# How a nanobody meets the ribonuclease VapC3, substitution by substitution

The target is ribonuclease VapC3 from Methanocaldococcus, possibly one domain of it. VapC proteins are best known as the toxin halves of bacterial and archaeal toxin–antitoxin pairs.

Target sequence: MDAVIDTSVIIEIFRGNKDTLYQICDYNCKITSITVFELYCGNLKENEMIMIDSLPKLNFDDKSSKIAGNIFKKLKKEGKIPSVKDLLIASIFY

The binder is a nanobody, a single antibody domain that grips with three loops, CDR1 to CDR3. Numbering is sequential along each chain as shown.

Starting nanobody: DVQLQESGGGLVQAGGSLRLSCAASGSLSNFFVLGWWRQAPGKEREFVARIIFLGSAKLADSVKGRFTISIDSAENTLALQMNRLKPEDTAVYYCFAAFTGGYWGQGTQVTVSS

The two are predicted to dock like this:
């Protein structure tokens, strides 16, 4: 069973939280390229970088970019202003 | 601190097999990432194979179908089975383990002659 884990979950793993690790243990965990970006905004140790590199990725790509643009236009027409991060993440899964 | 020690390297003819082992001073089940990297002379260290917590394995494209990574829980060792070896596989092979800290072994030389 696949699961996407977010930045806060990864940070708890970096801190050595084994309860978090065991809670996700039955899943094929993946992270988005947006999460990779968020983690690299911080100061990463070598082991943390290797751990990030070891996780399977769901990338924001050309297809995701087009989906994100279309969702933005739809929400703007409805008078809504989405968080850019939430929009990009949502477009990966659409 | 965790100590990692590789063994099983050596000289082998192309087409042959070797099995590398990595022994750890602490339980291997304590790590999020376990794996093998290698470094050929004049090249950067490159990924070979890894297991993330609970058994999800990945191998580099260059070794898929030829190498297998596994954990022997009874012996507390990480293993790399290397089959159909090529001269291009010649390198020092390093064991790596990471969670809150990261640990490298000393390396074991694998030399594949043509």
């Amino acid at each position: 069973m696949d699961a996407v884990i977010d930045t806060s979950v990864i940070i708890e793993i970096f801190r050595g939280n084994k309860d978090t690790l065991y809670q996700i243990c039955d899943y094929n965990c993946k992270i988005t390229s947006i999460t990779v970006f968020e983690l690299y905004c911080g100061n990463l140790k070598e082991n943390e970088m290797i751990m990030i590199d070891s996780l399977p990725k769901l990338n924001f790509d050309d297809k995701s970019s087009k989906i994100a643009g279309n969702i933005f236009k739809k929400l703007k027409k409805e008078g809504k202003i989405p968080s850019v991060k939430d929009l990009l993440i949502a477009s990966i899964f659409y | 601190d965790v100590q990692l020690q590789e063994s099983g390297g050596g000289l082998v003819q192309a087409g042959g097999s070797l099995r590398l082992s990595c022994a750890a001073s602490g339980s291997l089940s304590n790590f999020f990432v376990l794996g093998w990297w290698r470094q050929a002379p004049g090249k950067e260290r490159e990924f070979v194979a890894r297991i993330i917590f609970l058994g999800s394995a990945k191998l580099a494209d260059s070794v898929k179908g030829r190498f297998t990574i596994s954990i022997d829980s009874a012996e507390n060792t990480l293993a790399l089975q290397m089959n159909r070896l090529k001269p291009e596989d010649t390198a020092v092979y390093y064991c790596f383990a990471a969670f809150t800290g990261g640990y490298w072994g000393q390396g074991t030389q694998v030399t594949v002659s043509s």

The starting design lays its loops across the target's helices. Its F32 (CDR1) covers the target's I13, L21, M51 and L55, while F53 (CDR2) sits on L21, Y22 and C25. F99 (CDR3) rests on I13, G16, K18 and L21, and its backbone hydrogen-bonds to N47. At the edges, the binder's N30 hydrogen-bonds to the target's K18, and R50 reaches the backbone of S54.

Both the structures and the verdicts on binding are computed, the verdicts being read from the predicted interfaces; nothing here is measured.

## The rim of CDR1 and CDR2

The first variant is N30D/G55R. The binder's N30 hydrogen-bonds to the target's K18; G55, in CDR2, has no steady contact. The variant comes out ahead in the prediction and becomes the running best. D30 now forms a salt bridge with K18, and the R55 side chain hydrogen-bonds to the backbone of C25 and D26 while lying against D26. A likely reason is charge: each new side chain sits near a target residue of opposite sign. The two changes arrive together, so neither can claim the gain.

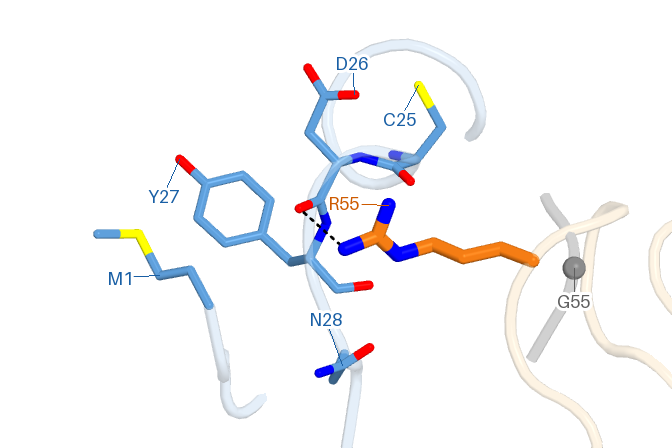
Close-up of G55R, with the old side chain gray, the new one orange and the target's M1, C25, D26, Y27 and N28 blue. Dashes in these pictures mark polar contacts in a single prediction; only those that persist from model to model count as bonds in the text.

## The tip of CDR2 and the middle of CDR3

Next comes F53G/A98G. F53 lies on the target's L21, Y22 and C25, and A98, in CDR3, on M51. The variant comes out level in the prediction, so the running best stays. G53 and G98 only graze C25 and M51, and F99 loses its backbone hydrogen bond to N47. Yet the binder's F32 gains I24, W37 gains S54 and F96 gains M51, which may offset the losses.

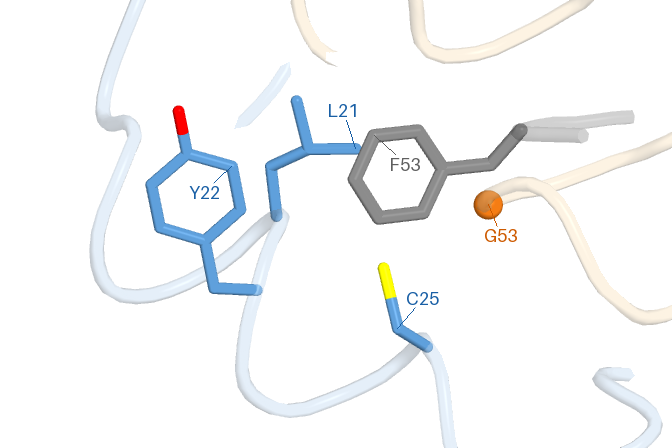
Close-up of F53G beside the target's L21, Y22 and C25.

F53L/G102T returns to the same CDR2 position, where F53 still covers L21, Y22 and C25. G102, in CDR3, just brushes the target's N47. This variant is predicted to bind much more tightly and is the new running best. L53 settles against I24, C25 and C29, and T102 makes only light contact with E46, N47 and I50. D30 also gains a hydrogen bond to Y22, and R55 now lies against Y27. Leucine is smaller than phenylalanine but still greasy, which probably suits this nonpolar patch, though the share owed to G102T is unknown.

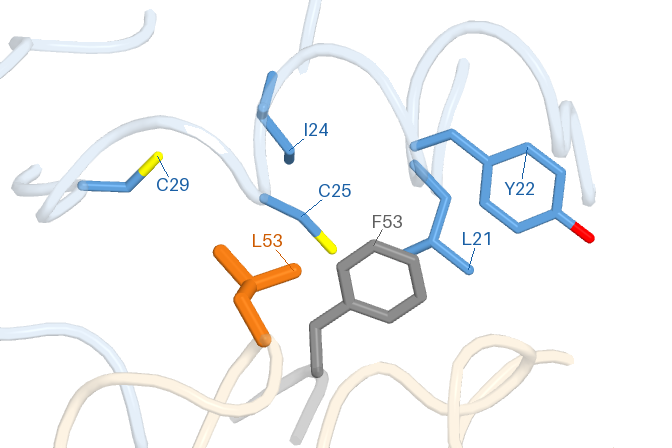
Close-up of F53L with the target's L21, Y22, I24, C25 and C29.

The I52V/A98V variant trims one side chain and enlarges another. I52 (CDR2) touches the target's S54 and L55, and A98 skims I50. It comes out ahead in the prediction and is carried forward. V52 keeps S54 but lets go of L55, whereas V98 now reaches N47, I50 and M51. The added nonpolar surface at position 98 is the plausible source of the gain, but the pair was not separated.

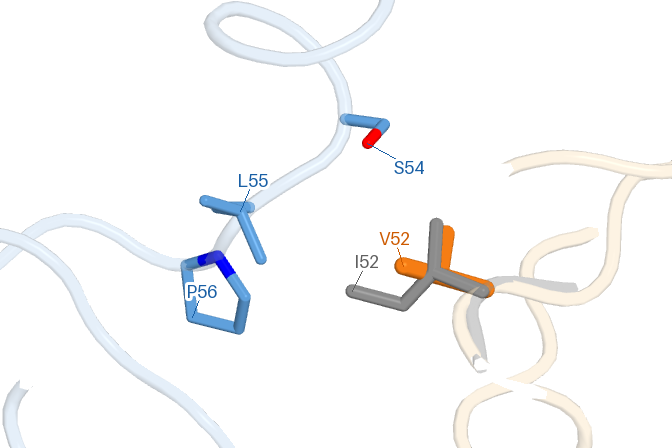
Close-up of I52V with the target's S54, L55 and P56.

R55F/T100R follows. In the running best, R55 lies along the target's D26 and Y27, and its side chain hydrogen-bonds to the backbone of Y27 and to N28. T100, in CDR3, lightly touches G16 and N47. The variant comes out far behind in the prediction and is dropped. The model does not settle on a trustworthy placement, so there are no new contacts to read. Phenylalanine can supply neither the positive charge nor the hydrogen bonds of R55, but T100R may share the blame.

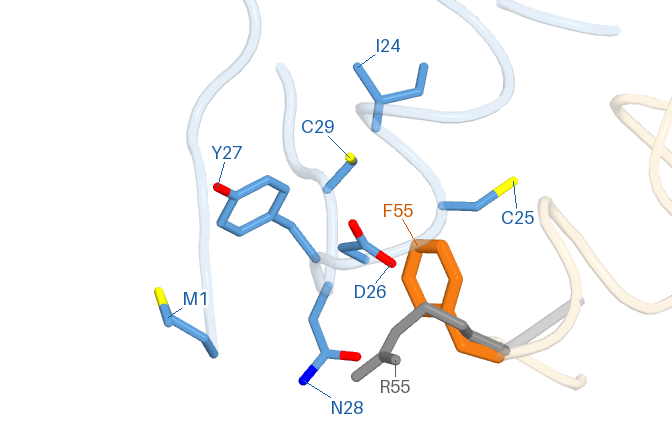
Close-up of R55F, the variant laid onto the earlier design's pose, with the target's M1, I24, C25, D26, Y27, N28 and C29.

## The flanks of the loops

L34V/K58Q changes two residues, one in CDR1 and one in CDR2, that have no steady contact with the target. The prediction scarcely moves, and the running best is kept. V34 still touches nothing, while the Q58 side chain picks up a hydrogen bond to the backbone of S54. The contacts don't show why that extra bond brings no gain.

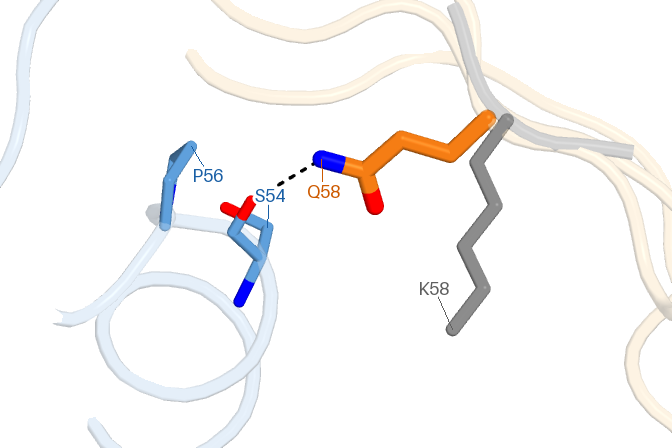
Close-up of K58Q with the target's S54 and P56.

A57T/G101D is similar in kind: A57 (CDR2) makes no steady contact, and G101 (CDR3) merely brushes the target's N47. This variant also comes out level in the prediction, and the running best is unchanged. T57 remains free of the target and D101 touches N47 as lightly as the glycine did, which fits the flat result.

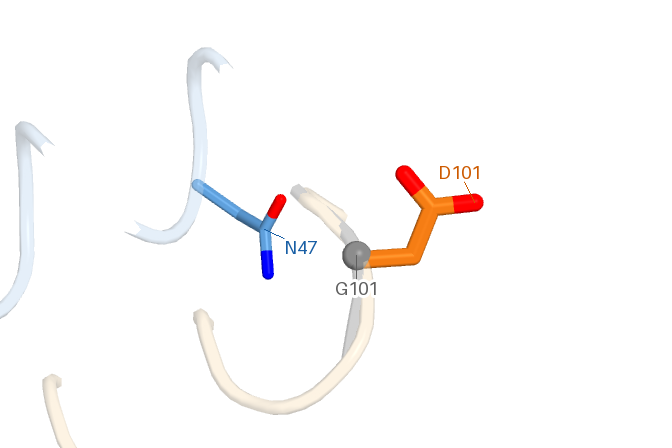
Close-up of G101D with the target's N47.

## All three loops around K18, C25 and N47

With D30Y/R55G, both charged rim residues change. D30 holds the target's K18 by a salt bridge and hydrogen-bonds to Y22; R55 holds D26, Y27 and N28 as before. The variant is predicted to bind much more weakly, and the running best stands. Y30 rests on Y22 alone and G55 touches nothing steadily. L54 moves onto I24, C25 and C29 as L53 leaves I24 and C29. Losing both charged partners probably costs more than the shuffled greasy contacts return.

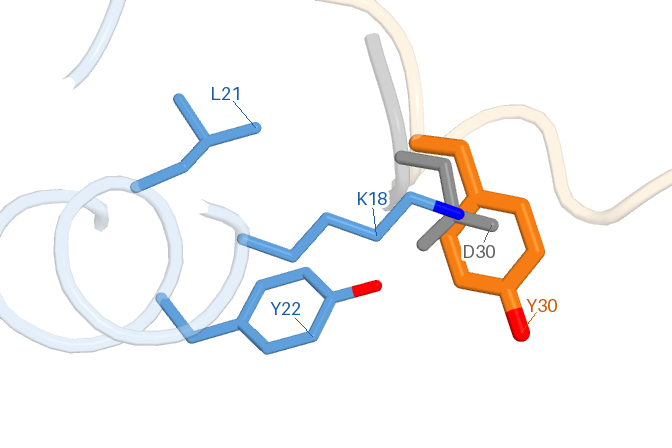
Close-up of D30Y with the target's K18, L21 and Y22.

R55T/F99S alters the same arginine, along with F99, which sits on the target's I13, G16 and L21 and gives a backbone hydrogen bond to N47. It falls far behind in the prediction and is not kept. T55 retains contact with D26 and the hydrogen bonds to N28 and the Y27 backbone. S99 keeps only its backbone bond to N47, while F32 loses L21 and V33 loses M51. The small, polar serine leaves nonpolar surface uncovered, a likely but unisolated cause.

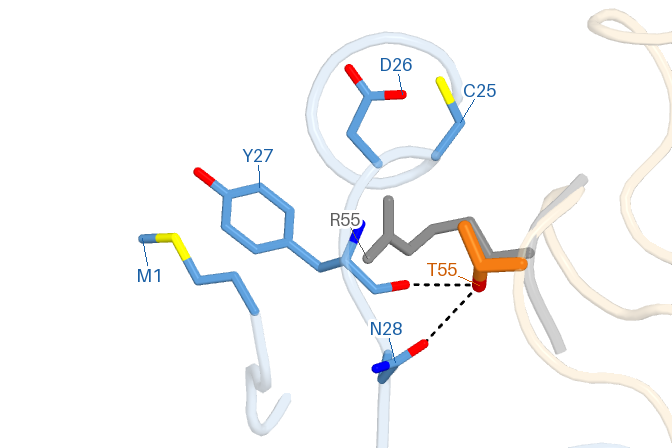
Close-up of R55T with the target's M1, C25, D26, Y27 and N28.

F32G/V98H touches two nonpolar contacts at once: F32 on the target's I13, L21, M51 and L55, and V98 on N47, I50 and M51. The variant is predicted to bind far more weakly, so the running best remains. No dependable placement emerges, and new contacts can't be described. Glycine has no side chain to cover that greasy surface, which may be part of the reason; the histidine's share is unclear.

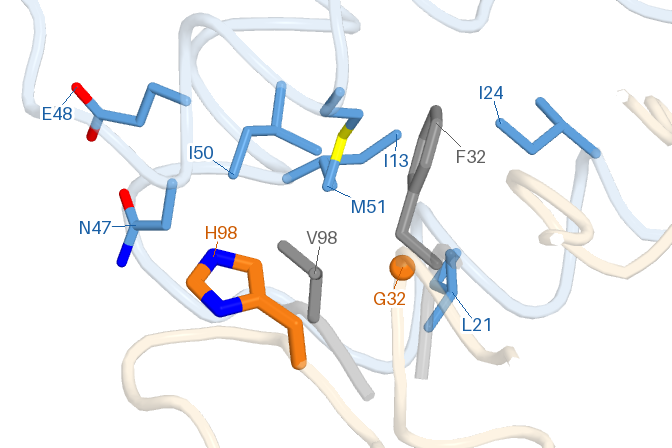
Close-up of F32G and V98H with the target's I13, L21, I24, N47, E48, I50 and M51.

In L53D/T100R, L53 starts against the target's I24, C25 and C29, and T100 starts with light contact to G16 and N47. The outcome is far behind in the prediction, and the variant is set aside. Again the modelled complex is too uncertain to read. A charged aspartate is a poor match for a nonpolar patch, but T100R is present here too, as it was beside R55F.

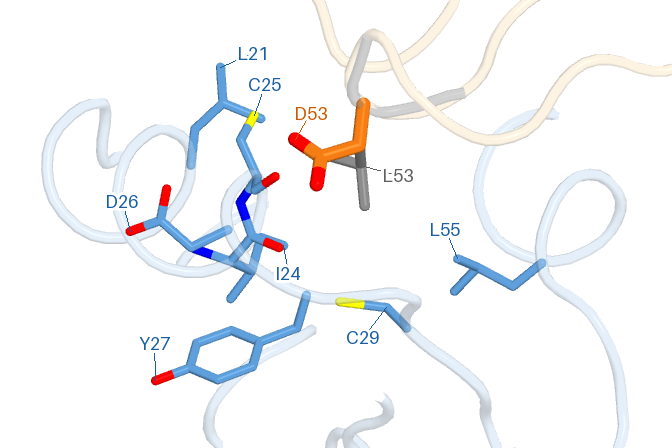
Close-up of L53D, the variant laid onto the earlier design's pose, with the target's L21, I24, C25, D26, Y27, C29 and L55.

F31I/R55G pairs the loss of the R55 side chain with a change at F31, a CDR1 residue that only skims the target's L21. It comes out far behind in the prediction, leaving the running best in place. I31 skims L21 just as F31 did, G55 has no steady contact, and V98 slips off M51. Since contact at position 31 hardly changes, the lost arginine is the likelier cause, though not a proven one.

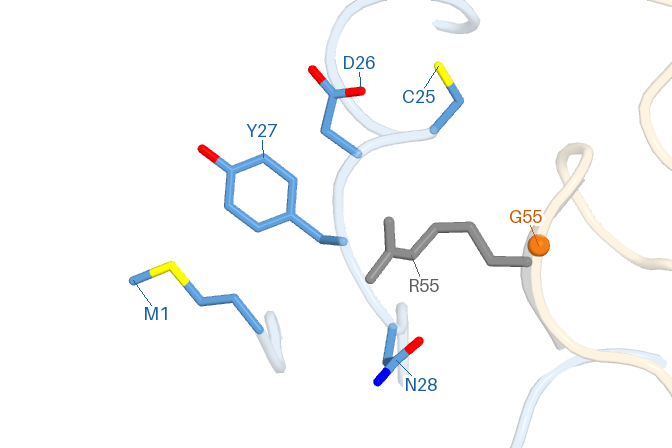
Close-up of R55G with the target's M1, C25, D26, Y27 and N28.

D30E/V98L is a conservative pair. D30 bridges to the target's K18 and hydrogen-bonds to Y22; V98 covers N47, I50 and M51. Even so, the variant is predicted to bind much more weakly and is not carried forward. E30 keeps the salt bridge but swaps its hydrogen bond to Y22 for simple contact, L98 touches the same three residues as valine, and V33 loses M51. These modest changes don't explain so large a drop.

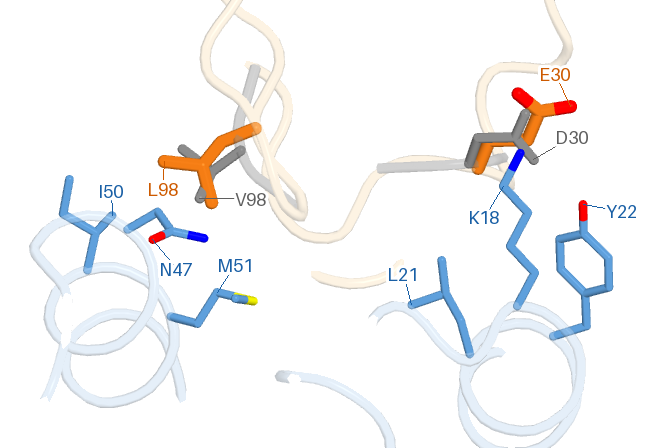
Close-up of V98L and D30E with the target's K18, L21, Y22, N47, I50 and M51.

D30L/R50S removes a charge from each of two loops: D30 pairs with the target's K18 and Y22, and R50 (CDR2) lies against S54. The variant comes out behind in the prediction, and the running best holds. L30 and S50 make only glancing contact, with L21 and Y22 and with S54 respectively. V33, V52 and L53 gain contacts with S54, L55 and L21, while F32 loses L21. An uncharged leucine cannot pair with K18, which probably contributes.

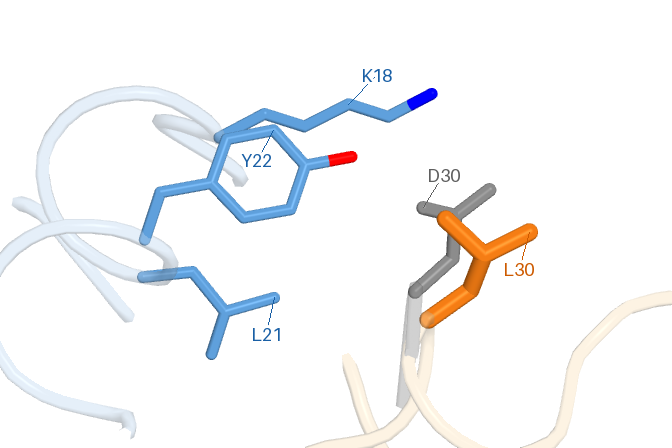
Close-up of D30L with the target's K18, L21 and Y22.

L53A/G101A shortens the side chain that rests on the target's I24, C25 and C29, and adds a methyl group at G101, which brushes N47. It is predicted to bind more weakly and is left behind. A53 keeps I24 and C25 but loses C29, and A101 still just brushes N47. F32, V33 and L54 each gain a contact, on I24, S54 and C25. The smaller nonpolar surface of alanine is a reasonable explanation.

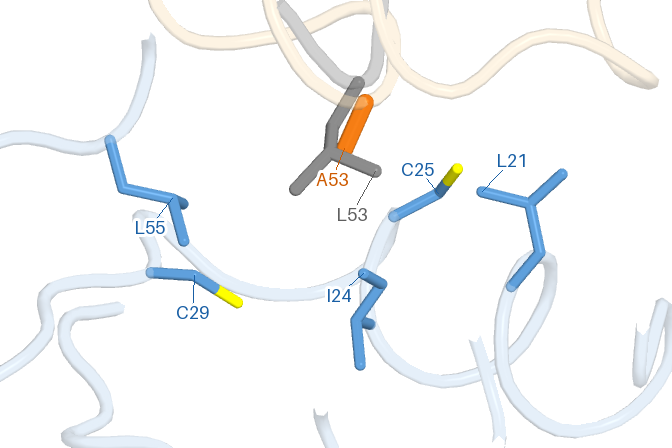
Close-up of L53A with the target's L21, I24, C25, C29 and L55.

R55I/T102L replaces two polar residues with greasy ones. R55 has its contacts with the target's D26, Y27 and N28, and T102 lightly meets E46, N47 and I50. This variant comes out behind in the prediction, so the running best carries on. I55 touches only D26, while L102 sits more firmly on E46 and I50. Isoleucine cannot replace the arginine's charge or hydrogen bonds, and the extra contact from L102 evidently doesn't make up the difference.

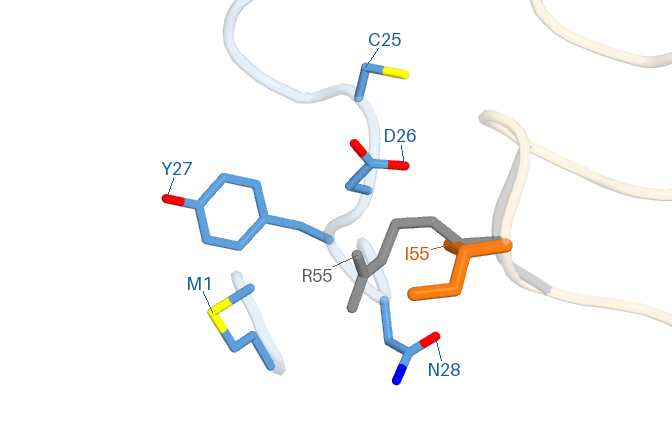
Close-up of R55I with the target's M1, C25, D26, Y27 and N28.

R50K/F99D keeps a positive charge at position 50, where R50 lies on the target's S54, and puts a negative one in place of F99, which covers I13, G16 and L21. The variant is predicted to bind much more weakly and is not adopted. K50 only grazes S54. D99 forms a salt bridge with K18 and keeps the backbone bond to N47, but D30 loses its own bridge to K18. A new charge pair in exchange for an old one, with aromatic cover lost, likely makes a poor trade.

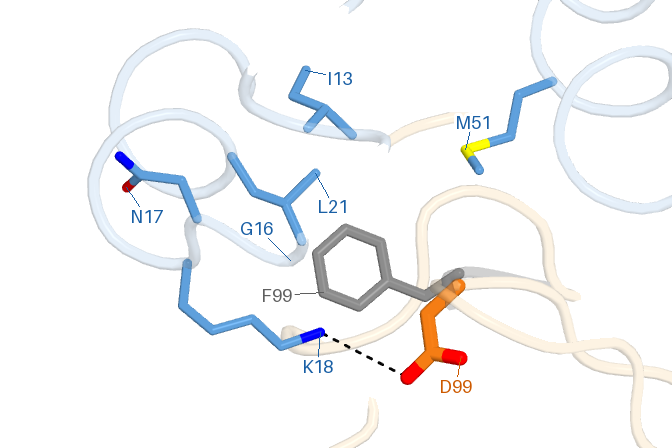
Close-up of F99D with the target's I13, G16, N17, K18, L21 and M51.

F32L/F99S alters both large aromatics: F32 on the target's I13, L21, M51 and L55, and F99 on I13, G16 and L21, with its backbone bond to N47. It ends far behind in the prediction, and the running best is retained. The model gives no reliable placement, so the new contacts stay unknown. Less aromatic surface over the helices is a plausible reason, but the two changes can't be told apart.

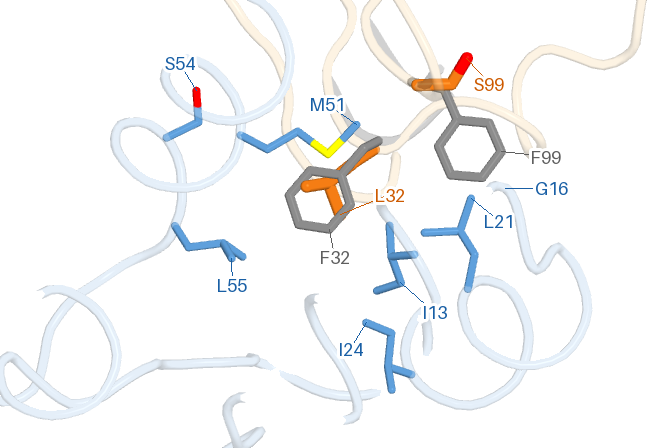
Close-up of F32L and F99S with the target's I13, L21, G16, I24, M51, S54 and L55.

## The finished interface

The overall best is the design that emerged with I52V/A98V. It carries N30D, I52V, F53L, G55R, A98V and G102T, and is predicted to bind far more tightly than the start.

Final nanobody: DVQLQESGGGLVQAGGSLRLSCAASGSLSDFFVLGWWRQAPGKEREFVARIVLLRSAKLADSVKGRFTISIDSAENTLALQMNRLKPEDTAVYYCFAVFTGTYWGQGTQVTVSS

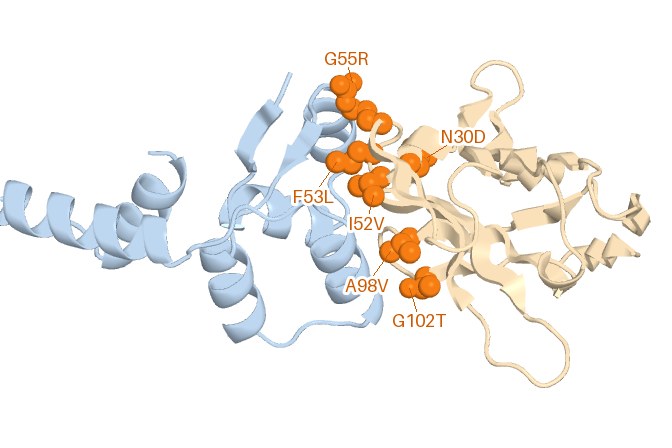
The whole final complex, with the target pale blue, the binder pale orange and the side chains that differ from the start shown as orange spheres.

## What this target wants from a binder

The predictions favor a greasy center with a charged rim. Over the target's I13, L21, M51 and L55, they favor phenylalanine at binder positions 32 and 99. Every replacement tried there falls far behind, although always alongside another change.

At position 53, leucine is favored against I24, C25 and C29. Phenylalanine and glycine appear in weaker designs, alanine loses ground, and aspartate belongs to a variant that fails badly. At position 98, valine is favored near I50 and M51; leucine makes the same contacts in a much weaker variant, so contact alone is not a full guide.

On the rim, aspartate at position 30 suits the target's K18, and tyrosine, glutamate and leucine all come with losses. Arginine at position 55 suits D26, Y27 and N28; glycine, phenylalanine, threonine and isoleucine all appear in weaker variants. Arginine at position 50 also seems worth keeping beside S54, on thinner evidence.

What to avoid, as far as these predictions go, is polar or charged side chains in the greasy center, uncharged ones opposite K18 and D26, and arginine at position 100, which appears only in variants that fail badly. Positions 34, 57 and 58 look tolerant, and offer little to gain.